The target is a RinA family phage transcriptional regulator from Enterococcus.

Target sequence: MKKGTFKMLEGLIEDYPTMERYIKRVELEIEYPWQQSDDNVGGSRSTSATSATERAGLKLATDKHLRLLRERKKALDKTVQSAKPETIKIIRLWYWTKPRTKTWDGIAEEVGYSKRMCHLLRNEFIESLGKELGEIN

Starting binder sequence: SEKEALAILKETRVYVAAAKQTLKDKDYDLTEANLDTVSALLDDLQKKVGRNKEIADTFFDLIDANDFLRIELKIARKEAAQ

Backbone model:
Amino acid sequence: MKKGTFKMLEGLIEDYPTMERYIKRVELEIEYPWQQSDDNVGGSRSTSATSATERAGLKLATDKHLRLLRERKKALDKTVQSAKPETIKIIRLWYWTKPRTKTWDGIAEEVGYSKRMCHLLRNEFIESLGKELGEIN
Amino acid sequence: SEKEALAILKETRVYVAAAKQTLKDKDYDLTEANLDTVSALLDDLQKKVGRNKEIADTFFDLIDANDFLRIELKIARKEAAQ
Repeated sequence: MKKGTFKMLEGLIEDYPTMERYIKRVELEIEYPWQQSDDNVGGSRSTSATSATERAGLKLATDKHLRLLRERKKALDKTVQSAKPETIKIIRLWYWTKPRTKTWDGIAEEVGYSKRMCHLLRNEFIESLGKELGEIN
Repeated sequence: SEKEALAILKETRVYVAAAKQTLKDKDYDLTEANLDTVSALLDDLQKKVGRNKEIADTFFDLIDANDFLRIELKIARKEAAQ
């Protein structure tokens, strides 16, 4: 696995506990814009055709972004559902405990595995997520 | 309306508290049922939030609580199945 892909997948795992909140925030902001000047008065000064084209492009980009977020959340849900309890304990201690309070030695001691086994289980989880997202074979 | 949204908020909090308790009691099927009710109430609330930022902020806090409890439930079930 390329280092950039590994880092990207780690970022998704770190974001998982707040992903649903972010998805709902984007959905809500589409339905209820919070900015003051959200009517049609003066905001887009282009001609009607140009303005309609700009709005259509922004909506398409927003819809694509939501589909990506939901796809990522679904893949993470599946990966968590399929993982062994000891793997999830490792992921919780390293990625979902903020701030981190344990080294890999500390995690190994708590879960009752060697440090090497803990790294293997974590890497296996990341690889499963990558496969679920179609980022790796 | 704002009145309807506040009523849903209050009810949602009751089911979040119930889900926390049934998880503590290791009743995982009832916990899932309580969280499913929370999800349904949050879907309804989402339609009624309007422009009230205080209600929206509470809505997001309840989304976070629901997600957190569902992760905890998944972990607890897997450990109980060992």

All structures and binding outcomes here are computed, and none has been checked by experiment.

The first step, K78Q in helix 3 of the binder, leaves computed binding about the same. The swap removes a positive charge while keeping a long, polar side chain. Neither version can be placed reliably on the target, so there are no contacts to compare, and the starting design remains the parent sequence.

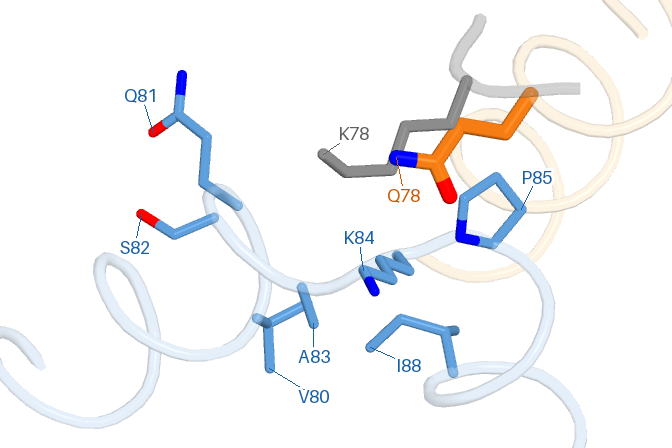
K78Q, with the old side chain in gray, the new one in orange, and target residues including V80, Q81, A83 and P85 in blue. Here and below, any dashes link polar atoms that lie close in one sampled model; some don't hold up in repeat predictions, and the text doesn't count them.

N52G, in the binder loop leading into helix 3, is a poorer predicted binder. Glycine gives up a hydrogen-bonding side chain and may loosen the loop, but the docking is uncertain before and after, so contacts cannot confirm this. The parent sequence keeps N52.

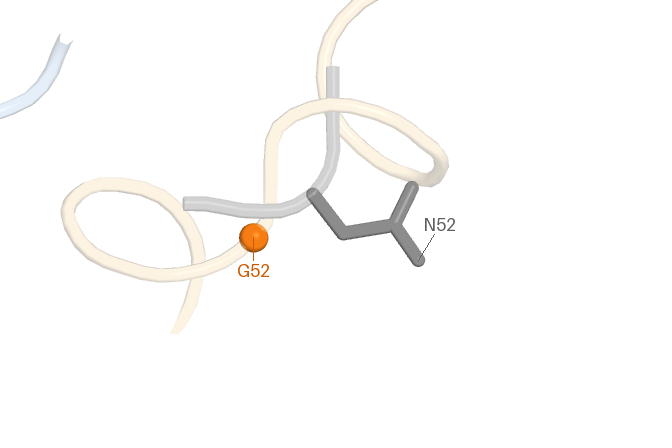
N52G, with the old binder laid onto the new pose and no target residue near enough to draw.

With E72K, in helix 3, computed binding goes down. The swap reverses a charge, which could make this face of the helix less compatible with the target. Neither complex is modelled firmly enough to show a cause, and E72 stays.

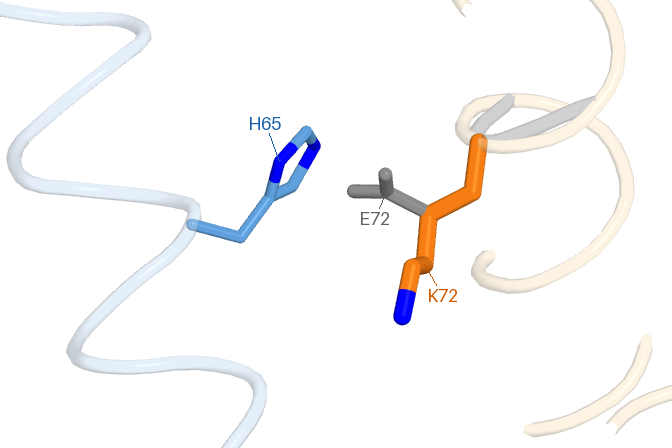
E72K and target H65, with the old binder laid onto the new pose.

D64Y, also in helix 3, is expected to enhance affinity. With aspartate the binder has no dependable placement, whereas the tyrosine rests against target P17, T18 and R21. An aromatic ring can cover a proline ring and the hydrocarbon stem of an arginine, so the gain probably comes from packing that a short, charged side chain cannot supply. This variant becomes the parent sequence.

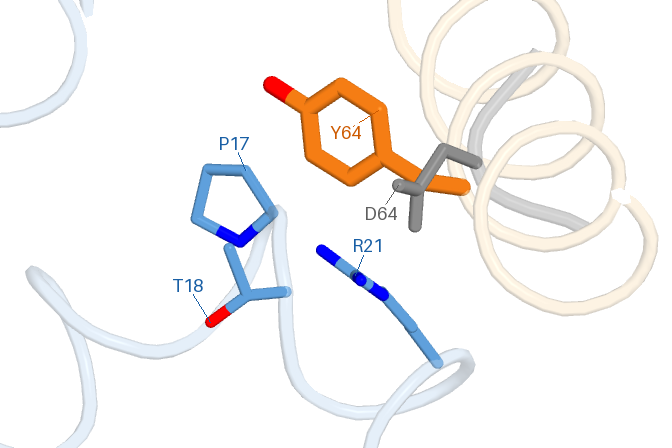
D64Y beside target P17, T18 and R21.

Q82F, at the binder's C-terminus, makes a poorer predicted binder. The glutamine lies against target P85, but with phenylalanine the position of the binder becomes uncertain. A nearby proline is apparently not enough to make an aromatic ring useful, perhaps because a chain end offers it little shelter from water. The swap is dropped.

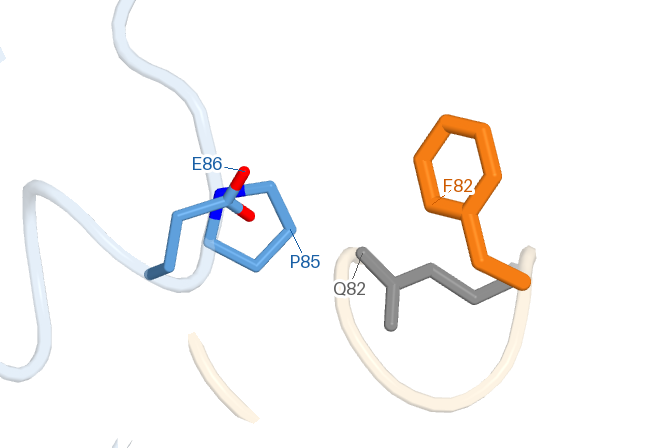
Q82F with target P85 and E86.

Computed binding goes down sharply with I71M in helix 3. The isoleucine meets the ring of target Y16, while the methionine variant has no reliable docking. Both side chains are hydrophobic, which suggests that shape matters here: a compact, branched residue may fit the ring better than a long, flexible one. I71 is retained.

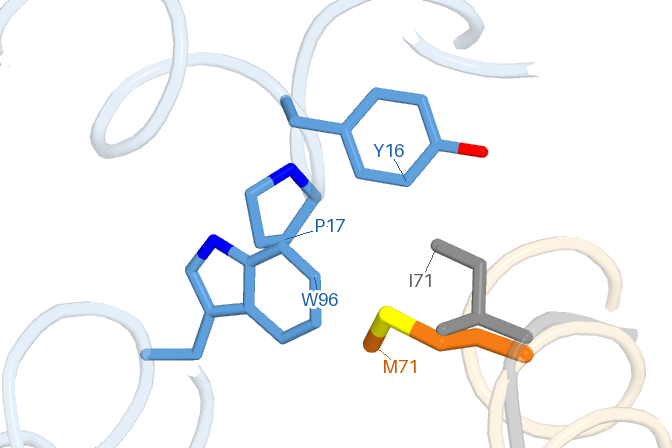
I71M with target Y16, P17 and W96.

D67P, in the middle of helix 3, is a far poorer predicted binder. The aspartate sits against target E20 and forms a salt bridge with target K73; after the swap, no trustworthy complex emerges. Proline removes the charge and also lacks the backbone NH that a helix needs for hydrogen bonding. Either effect could account for the loss, and the parent sequence is unchanged.

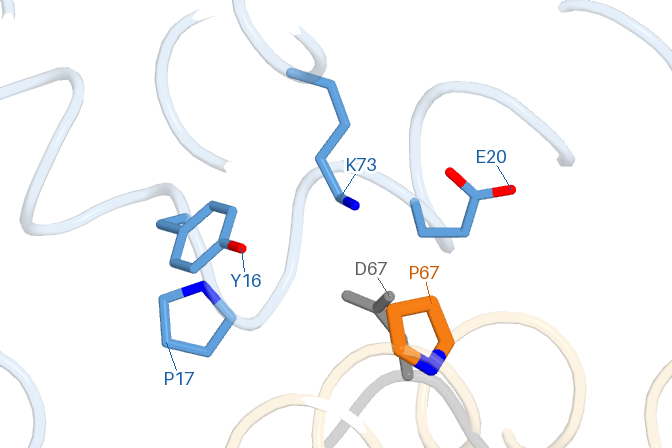
D67P laid onto the earlier design's pose, with target Y16, P17, E20 and K73.

K74V, further along helix 3, sends computed binding up by a large margin. The lysine only grazes target Y16, D77 and Q81, whereas the valine settles against Q81. A short nonpolar side chain plausibly fits at less cost than a mobile, charged one that forms no steady salt bridge. The gain comes even though binder A56 loses its contact with target W34, and V74 joins Y64 in the parent sequence.

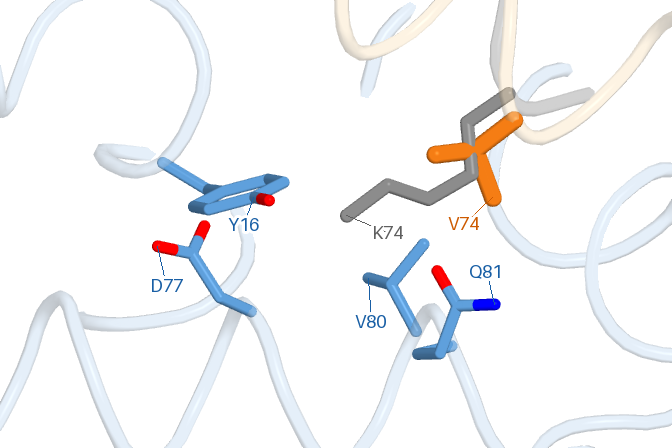
K74V among target Y16, D77, V80 and Q81.

I71S is expected to reduce affinity greatly. Isoleucine at this helix 3 position still leans on target Y16, and with serine the binder loses its well-defined placement. Serine is probably too small and polar to cover the ring. Taken with the methionine result, this step suggests that the site needs both nonpolar bulk and a particular shape, and I71 stays.

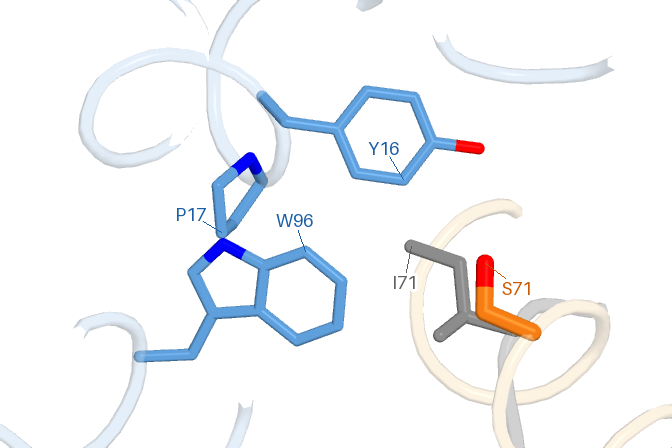
I71S with target Y16, P17 and W96.

In helix 2, Q46V gives a much poorer predicted binder. The glutamine hydrogen-bonds to target K24 and E27, as suits an amide that can both accept and donate. Valine can do neither and touches target L28 instead. Binder D43 gains a salt bridge with target K24, and binder I71 reaches target W96, but these additions apparently fail to make up for the lost hydrogen bonds. The parent sequence keeps Q46.

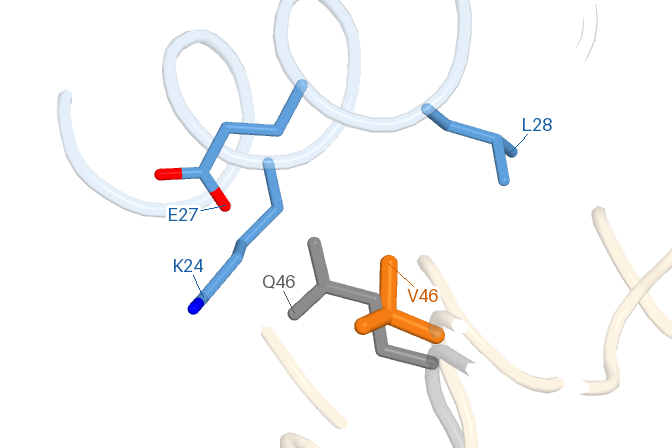
Q46V with target K24, E27 and L28.

Computed binding goes down steeply with V49E, in the loop after helix 2. The valine lightly brushes target L28 and Y32, while the glutamate finds no lasting partner. Its neighbors change too: binder Q46 gains contact with target L28 but loses its hydrogen bond to target E27, and binder K47 loses its backbone hydrogen bond to target Y32. A charge beside this nonpolar patch seems to unsettle the whole segment, and the swap is discarded.

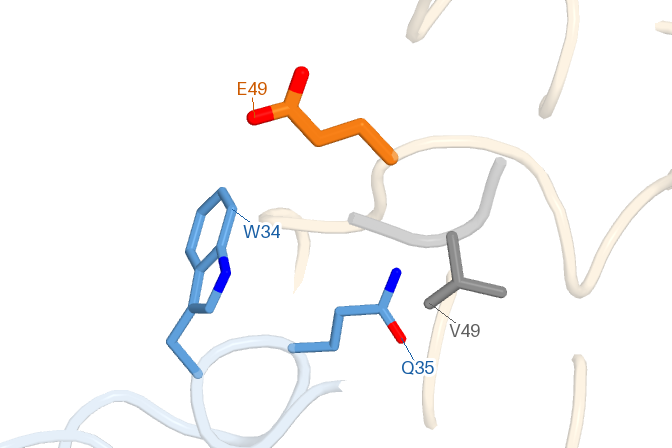
V49E with target W34 and Q35, the old binder laid onto the new pose.

I75W, in helix 3, is a far poorer predicted binder. Isoleucine fits against target I88 and R92, whereas tryptophan keeps only the contact with I88. The broad, rigid ring may be too large to sit properly here, so extra hydrophobic surface need not mean better packing. I75 remains in place.

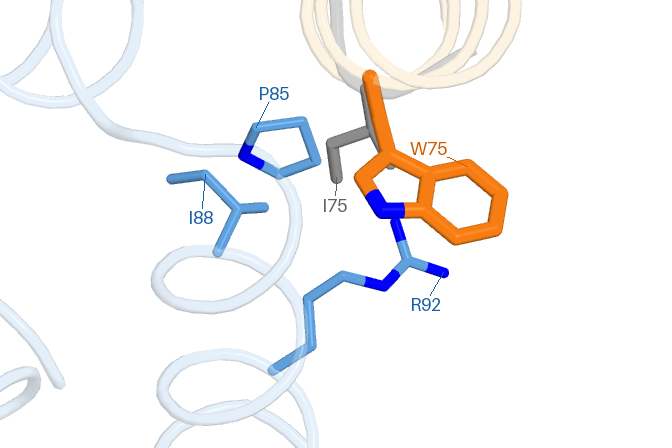
I75W with target P85, I88 and R92.

Y64W is expected to reduce affinity substantially. In the current parent sequence, this helix 3 tyrosine covers target P17 and R21. Tryptophan keeps R21 but exchanges P17 for target T18. Since tyrosine outperforms both aspartate and tryptophan, the site appears to favor a ring of its size and shape, possibly for the fit over the proline. Y64 is kept.

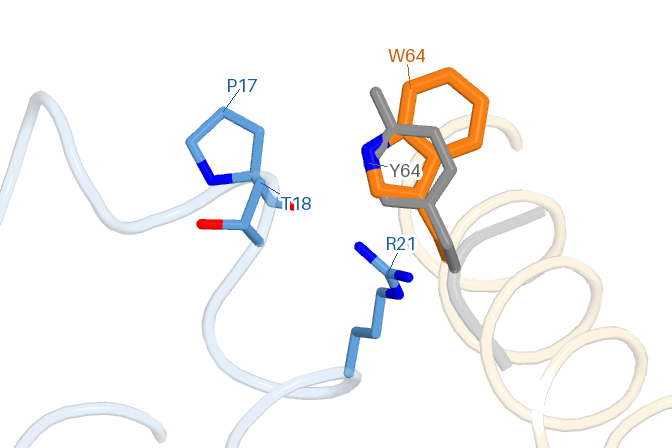
Y64W beside target P17, T18 and R21.

Q82H makes no appreciable difference to computed binding. Histidine rests on target P85, just as the terminal glutamine does. Set beside the phenylalanine result, this suggests that the chain end tolerates a ring if it is small and polar. With nothing gained, the parent sequence retains Q82.

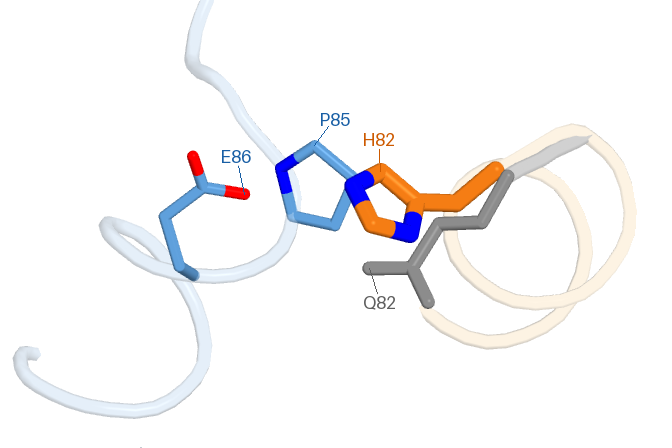
Q82H with target P85 and E86.

F60L, in the early part of helix 3, is a better predicted binder. Leucine nestles among target R21, K24, R25 and L28, the same residues that surround the phenylalanine, while binder I63 loses its contact with target R21. The contacts alone do not explain the gain. One possibility is that the smaller, aliphatic side chain fits more easily between the target's leucine and the stems of its basic residues. L60 is carried into the parent sequence.

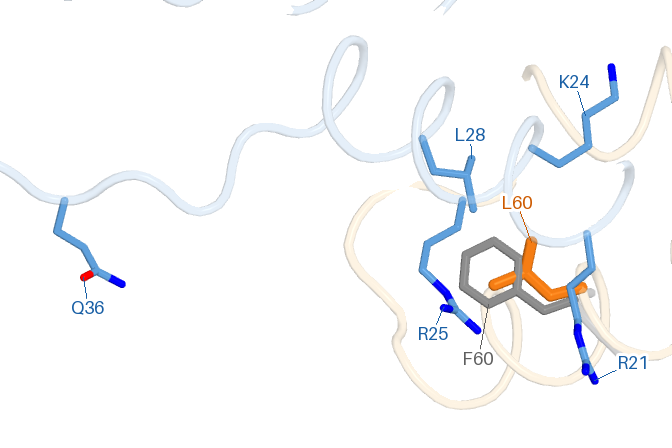
F60L among target R21, K24, R25, L28 and Q36.

With I75D, in helix 3, computed binding goes far down. The isoleucine's packing against target I88 gives way to a salt bridge between the aspartate and target R92. Meanwhile binder E72 loses its own bridge to that arginine, and binder I63 regains contact with target R21. The swap thus seems to trade one ion pair for another while sacrificing a hydrophobic contact. As with tryptophan, the result points to a need for a medium-sized nonpolar residue, and I75 stays.

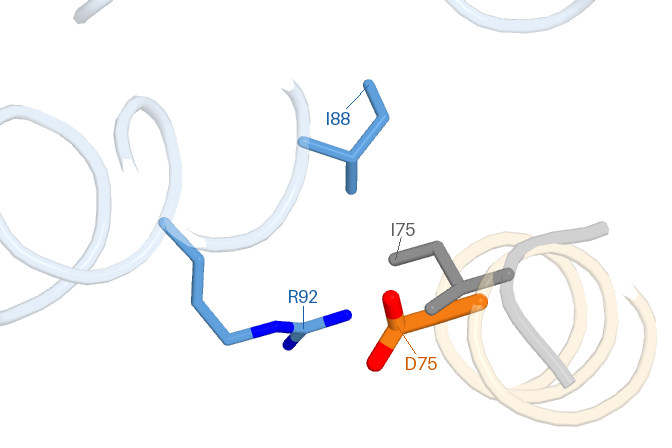
I75D with target I88 and R92.

The best design overall is F60L+D64Y+K74V, a far better predicted binder than the start, with a confidently modelled interface.

Final binder sequence: SEKEALAILKETRVYVAAAKQTLKDKDYDLTEANLDTVSALLDDLQKKVGRNKEIADTFLDLIYANDFLRIELVIARKEAAQ

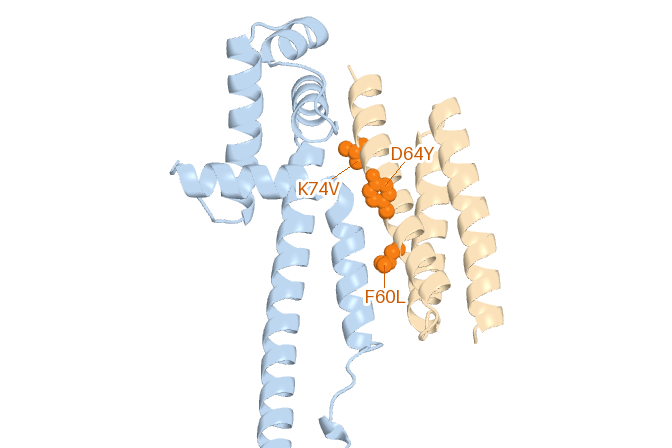
The whole final complex, with the target in pale blue, the binder in pale orange, and the side chains changed by F60L+D64Y+K74V as orange spheres.

Against this target, the predictions favor a binder whose helix 3 presents a stripe of closely fitted, largely nonpolar side chains. They prefer leucine at 60 against target R21, K24, R25 and L28, and tyrosine at 64 over target P17, T18 and R21. Further along, they favor compact, branched residues: isoleucine at 71 on target Y16, valine at 74 on target Q81, and isoleucine at 75 on target I88. Binder F59 and I63 add packing around target K24, although no swap tests them.

Polar contacts flank this stripe. The models favor an amide at binder position 46 for target K24 and E27, and acids at 67 and 72 for target K73 and R92, respectively. A small nonpolar residue at 49 suits target L28, in a segment where binder K47 and G50 make backbone hydrogen bonds to target Y32 and binder R51 lies against target W34. Binder K78 hydrogen-bonds to the backbone of target V80, Q81 and A83, but its importance in the docked complex is untested. At binder position 82, glutamine and histidine serve about equally.

The predictions disfavor larger rings at binder positions 60, 64 and 75, phenylalanine at 82, and a flexible or small polar residue at 71. They also argue against acids at 49 and 75, lysine at 72 and 74, valine at 46, glycine at 52, and proline in the middle of helix 3. Across the interface, they favor side chains matched in size and shape to their site over added bulk or a new salt bridge that displaces an existing contact.